Sequence edits to a minibinder against an Accumulibacter CbiX/SirB N-terminal domain-containing protein

Target sequence, possibly one domain of the protein: MWSIQRQRSPPWPSADEIVATLWLSTAAYAGRTAQALRVSGHLAEGTVSDSASRLTAPRALVLFAHGARDPEWAQPLRRVRAAILATSPELQVELAFLEFMQPDLATCVDRLLAGGCRQVIVLPMFLAQGGHLKRDVPLLVGELQRRYPLVRFDLATAIGEAPEVVQAMASHALALLERCR

Starting binder, 67 residues: MSLDEQLEATIMQGHVIVEKAFALALTEDGDRKEELRRELREDRAKYKRMVRELLRRAEEERRRQAQ

Predicted structure:
């Protein structure tokens, strides 16, 4: 008499488990989206709007950088993120990369929105304007805006153009000249 | 793409559909409403394809591991 041996359950989900996961995730996202719209005044339940809640809508800052194959390339950016969080620990600040490093902008944004964010501010961590900042980055943000029409996206100018950053770099260079006298 | 990464991508496509469904319900401008209807049809079709592919890959992987 032969015995029938069955393989132990595989580690990946069954079709039923996958369908349940998709349904629960969609329902949870729909609930969070509806709540965010009530807070912002987009979903009127009656005529009352909560303007104070709208001013406190969850938001995130994305430090968006080019990336490089060398993982140490991102260390200065991690220090910027840490400095921001040291001043304002309640902020959500994430890194995203155009090339070579994870996550990319789309993946970063998808995860922020899944977590409840309703405004995403993209700060390009570039010293100079190039083809990426003039064409590719606005196209990437535009595609995300089409994907998520109810989310607010703000694309800032490159950090190297900020007057405070220009002045900090100039001050550092002047201090270097003095040290090397 | 890993099966976990494909599951995550499929979940995110579901979120896109939710966003556009709410936007469609809130939009009063007829031209924009029609544009959102077209986009939503395309996004739903994409979602159906992603779910079908995800289920197919998951079943293939279960069968390979059972052998």
């Amino acid at each position: 008499m032969w015995s029938i041996q069955r393989q132990r359950s595989p580690p990946w989900p069954s079709a039923d488990e996958i369908v349940a996961t998709l349904w629960l995730s969609t329902a949870a996202y729909a609930g969070r989206t509806a709540q965010a719209l009530r807070v912002s005044g987009h979903l009127a339940e009656g005529t009352v709007s909560d303007s104070a809640s709208r001013l406190t809508a969850p938001r995130a800052l994305v430090l968006f950088a080019h990336g490089a194959r060398d993982p140490e390339w991102a260390q200065p950016l991690r220090r910027v993120r840490a400095a921001i969080l040291a001043t304002s620990p309640e902020l959500q600040v994430e890194l995203a990369f155009l090339e070579f490093m994870q996550p990319d902008l789309a993946t970063c944004v998808d995860r922020l929105l899944a977590g409840g964010c309703r405004q995403v501010i993209v700060l390009p961590m570039f010293l100079a304007q190039g083809g990426h900042l003039k064409r590719d980055v606005p196209l990437l943000v535009g595609e995300l805006q089409r994907r998520y029409p109810l989310v607010r996206f703000d694309l800032a100018t490159a950090i190297g153009e900020a007057p405070e950053v220009v002045q900090a770099m100039a001050s550092h260079a002047l201090a270097l000249l003095e040290r090397c006298r | 793409m890993s099966l976990d990464e494909q599951l995550e991508a499929t979940i995110m496509q579901g979120h896109v559909i939710v966003e556009k469904a709410f936007a469609l319900a809130l939009t009063e401008d007829g031209d924009r409403k029609e544009e959102l209807r077209r986009e939503l049809r395309e996004d739903r079709a994409k979602y159906k394809r992603m779910v079908r592919e995800l289920l197919r890959r998951a079943e293939e992987e279960r069968r390979r591991q059972a052998q």

The binder has two helices. The first lies along the target's helical stretch from L22 to L37 and also meets D110, R111, A114, R118 and the segment from R147 to L150. The second faces target A15, I18, L22 and the loop around W12. The effect of each edit is inferred from modelling, so all structures and outcomes are computed, not measured. Each candidate is made from and compared with the best design so far, called the template. Edited positions are always the binder's.

1. V to A at position 16 is disfavored by the calculation. The valine rests against target R147 and Y148, whereas the alanine keeps no steady contact. The binder shifts, and its M12 leaves target D110 and A114. In this sequence, the smaller side chain may leave the patch underfilled.

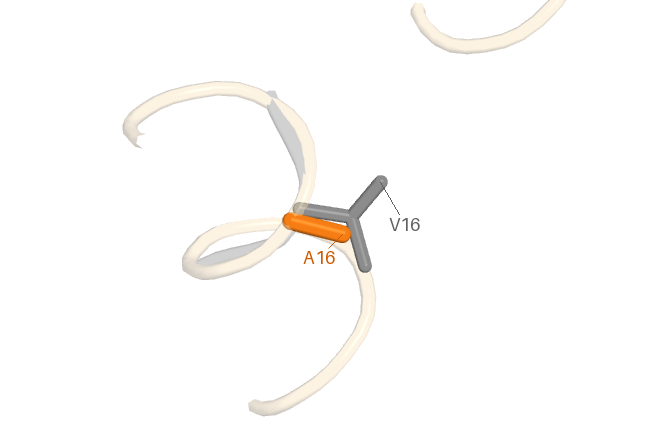
V to A at position 16, with the old binder laid onto the new pose and no target residue near enough to draw; close-ups show old side chains in gray, new ones in orange and target residues in blue. The close-ups each come from a single predicted structure, whose polar contacts are dashed; a bond that most other predictions lack is treated as absent in the text.

2. L to W at position 55, together with R to V at position 62, is strongly disfavored. In the template, L55 lies against target A15 and I18, while R62 touches target W12 and S14 and hydrogen-bonds to the P13 backbone. The candidate cannot be placed reliably. Crowding by tryptophan and loss of the arginine's contacts are both plausible causes.

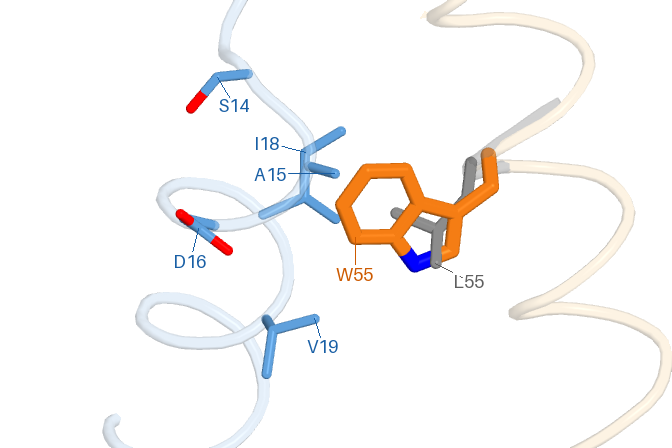
L to W at position 55, laid onto the template's pose, with target S14, A15, D16, I18 and V19.

3. The calculation strongly disfavors H to E at position 15. Histidine hydrogen-bonds to target S25 and fits against Y29 and A114, but glutamate retains only Y29. A carboxylate probably replaces the ring poorly, since it normally cannot donate a hydrogen bond and is costly to bury.

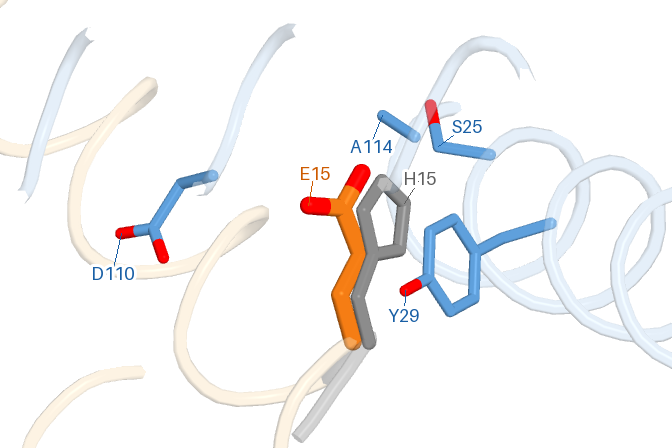
H to E at position 15, with target S25, Y29, D110 and A114.

4. L to G at position 26 is disfavored. Leucine's contacts with target L37 and H42 disappear, the binder moves, and binder M12 loses its partners. Glycine offers no nonpolar side chain and may also loosen the end of the first helix.

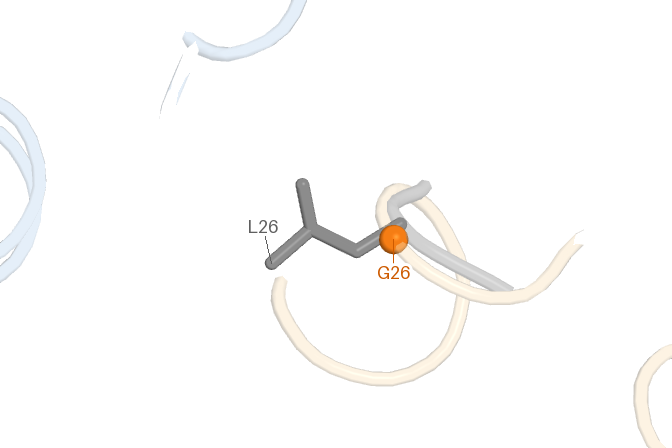
L to G at position 26, with the old binder laid onto the new pose.

5. A to W at position 23 is disfavored by the calculation. Alanine sits against target P149 and L150. Tryptophan finds no lasting partner and the binder settles differently, suggesting that there is too little room for a large ring.

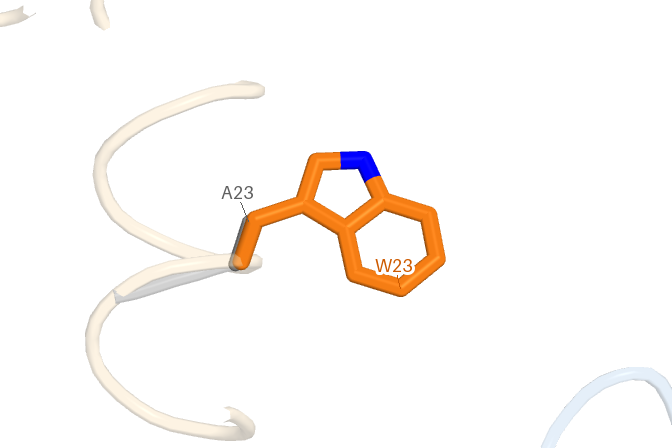
A to W at position 23, with the old binder laid onto the new pose.

6. Combining A to L at position 23 with Q to R at position 65 is disfavored. The pose changes, and L23 lacks alanine's contacts with target P149 and L150. R65 lies against target W12, which the glutamine only grazes. The result fits a size limit at position 23, although the two edits are not separated.

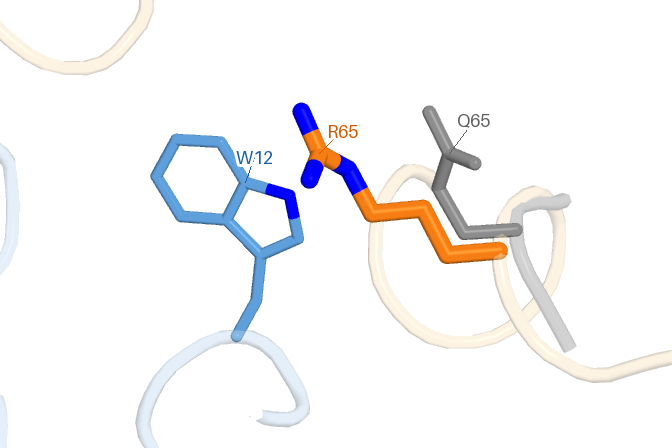
Q to R at position 65, with the old binder laid onto the new pose and target W12 drawn.

7. E to Y at position 19 is neither favored nor disfavored. Glutamate forms a salt bridge with target R118 and hydrogen bonds to Y29 and the L150 backbone. Tyrosine gives these up but packs among target Y29, L113, Y148, L150 and V151, so added packing may offset the lost polar bonds. The template keeps E19.

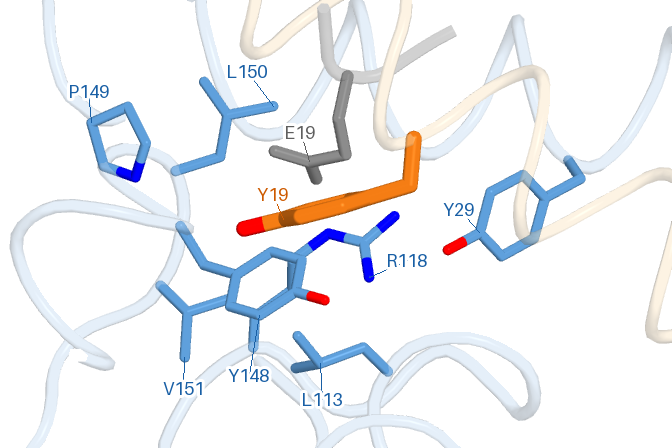
E to Y at position 19, with target Y29, L113, R118 and Y148 to V151.

8. I to K at position 11 is favored by the calculation. Both side chains touch target S25, and the salt bridge from binder E8 to target R111 is lost, so the contacts do not explain the gain. Lysine may suit a partly exposed position, where its stem can pack while its charge stays in water. This candidate becomes the template.

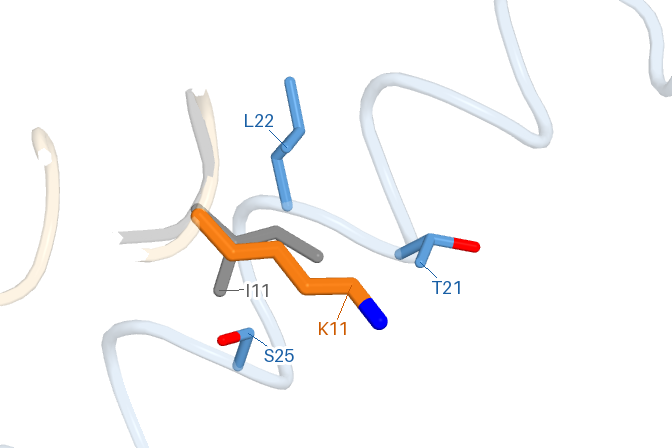
I to K at position 11, with target T21, L22 and S25.

9. The calculation is indifferent to E to Q at position 61. Either residue leans on target W12, which suggests that this contact needs no negative charge. The edit is not kept.

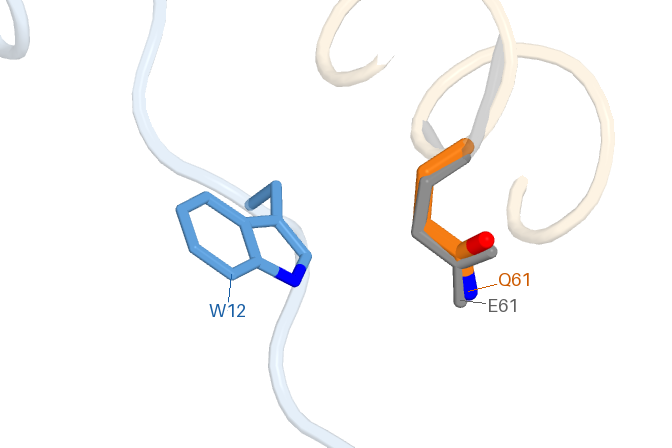
E to Q at position 61, with target W12.

10. R to E at position 62 is disfavored. Arginine runs along target W12, P13 and S14 and hydrogen-bonds to the P13 backbone. Glutamate makes no stable contact, and binder E61 and Q65 also lose interactions with target W12. Arginine's reach and hydrogen-bond donors probably help secure this loop.

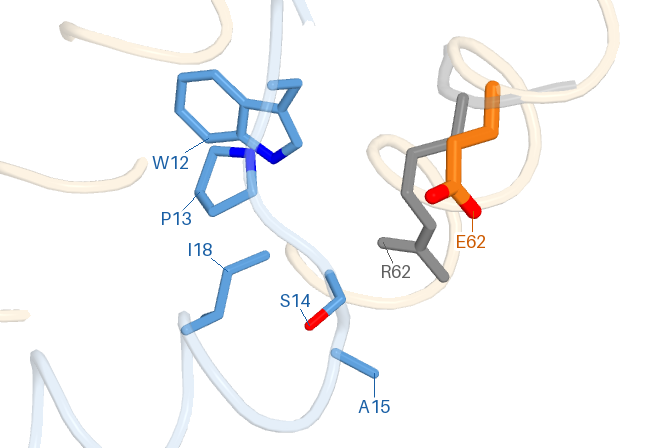
R to E at position 62, with target W12 to A15 and I18.

11. L to P at position 3 is neutral in the calculation and is not retained. Proline touches target W12, as leucine does. Although it usually disrupts helices, it is often tolerated this close to a helix's start.

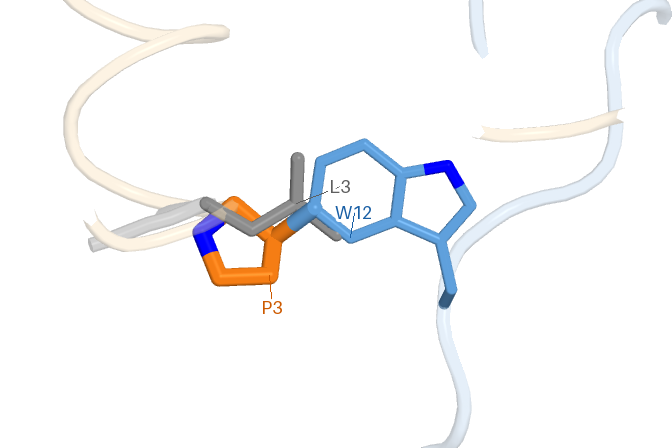
L to P at position 3, with target W12.

12. The calculation disfavors L to I at position 3 paired with F to E at position 22. Isoleucine preserves the contact with target W12. Phenylalanine covers target A30, T33, A34, L37 and L150, but glutamate reaches only T33, and the binder shifts. A charge on this largely nonpolar patch is the likelier cause, though neither edit is tested alone.

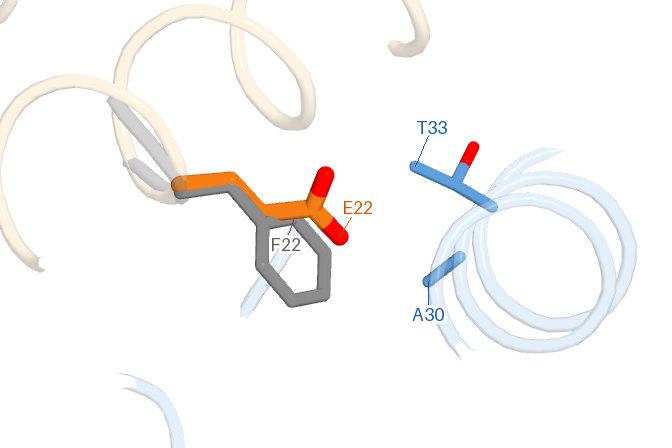
F to E at position 22, with the old binder laid onto the new pose and target A30 and T33 drawn.

13. A to G at position 66 makes no appreciable difference to the calculation. Neither residue engages the target steadily from the binder's tail. The backbone partner of binder R62 switches from target P13 to W12, and the template stands.

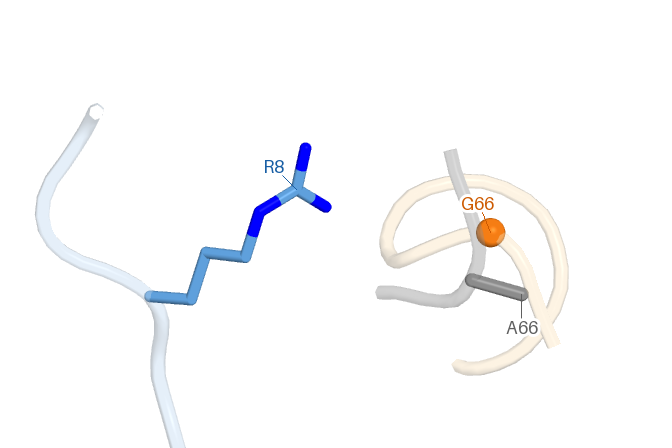
A to G at position 66, with target R8.

14. Together, M to W at position 12 and V to A at position 16 are favored. Methionine touches target D110 and A114, whereas tryptophan spreads across T107, D110 and R111. Alanine keeps valine's contacts with target R147 and Y148, and binder Q13 gains a hydrogen bond to R147. Alanine's different behavior in candidate 1 suggests that context matters: a larger residue one helical turn away may complement it, although K11 is also present now. Neither edit can be credited alone, and both enter the template.

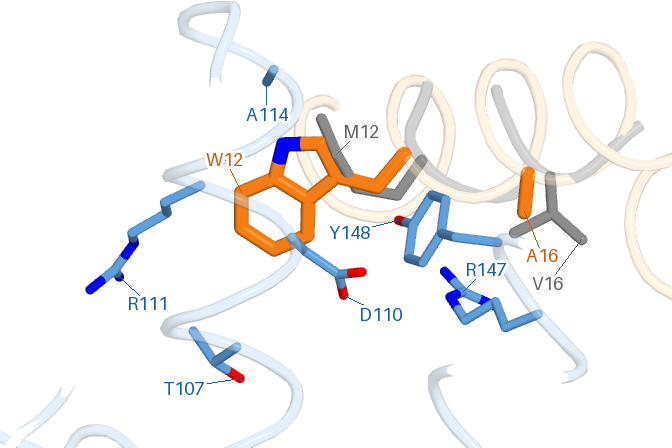
M to W at position 12 and V to A at position 16, with target T107, D110, R111, A114, R147 and Y148.

15. T to S at position 27 draws no preference from the calculation. Neither side chain holds the target from the binder's connecting loop, though neighboring binder L26 gains contact with target L150. Threonine stays.

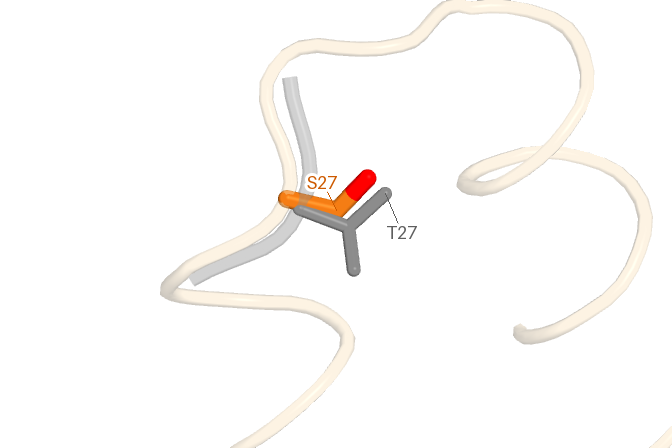
T to S at position 27, with no target residue near enough to draw.

16. E to D at position 53 is neutral and is not carried forward. The edit shortens a side chain on the second helix while preserving its charge, and neither version has a steady target partner.

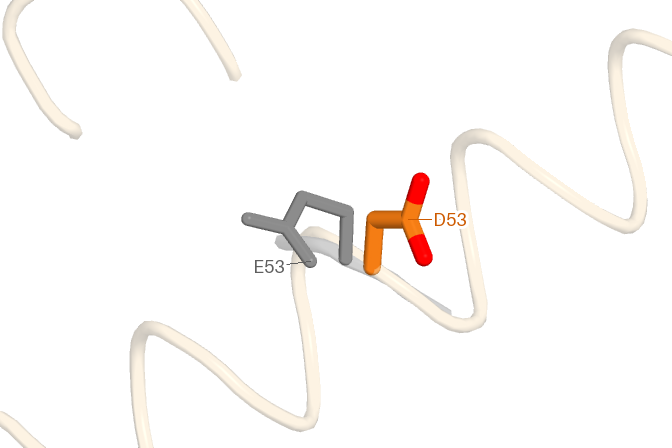
E to D at position 53, with no target residue near enough to draw.

17. The calculation favors E to L at position 39. Glutamate only brushes target R146, and leucine makes no lasting contact, so nothing at this position explains the gain. Elsewhere, binder L7 gains packing with target L22 and binder E19 with target P149 and L150, hinting at an indirect effect. The edit joins the template.

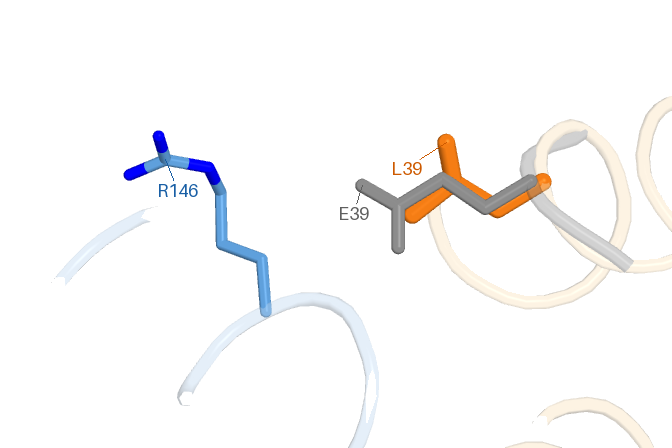
E to L at position 39, with target R146.

Candidate 17 is the best design overall, carrying K11, W12, A16 and L39. The calculation strongly favors it over the start and models its interface with confidence, though real binding remains unknown.

Final binder: MSLDEQLEATKWQGHAIVEKAFALALTEDGDRKEELRRLLREDRAKYKRMVRELLRRAEEERRRQAQ

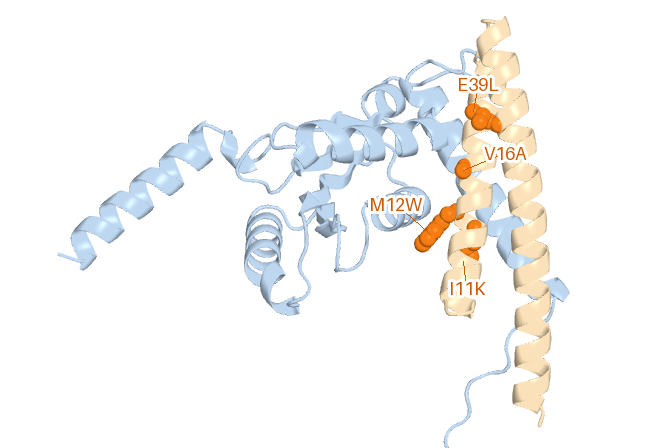
The final complex, with the target in pale blue, the binder in pale orange and side chains that differ from the start as orange spheres.

For this target, the predictions favor an interface carried mainly by the binder's first helix. They support histidine at position 15 beside target S25 and Y29, a small residue at 23 against target P149 and L150, and large nonpolar side chains at 22 and 26 near target L37, although position 22 is tested only in a pair. Position 19 accepts either glutamate's polar bonds or tyrosine's packing. Lysine is preferred to isoleucine at 11, and tryptophan at 12, facing target T107, D110 and R111, is favored together with alanine at 16. On the second helix, the predictions favor arginine at 62 along the target's W12 loop and, for unclear reasons, leucine at 39.

They argue against glutamate at 15 or 62, bulk at 23, glycine at 26, and alanine at 16 as a lone edit to the starting sequence. Glutamate at 22 and tryptophan at 55 are suspect on the evidence of paired edits.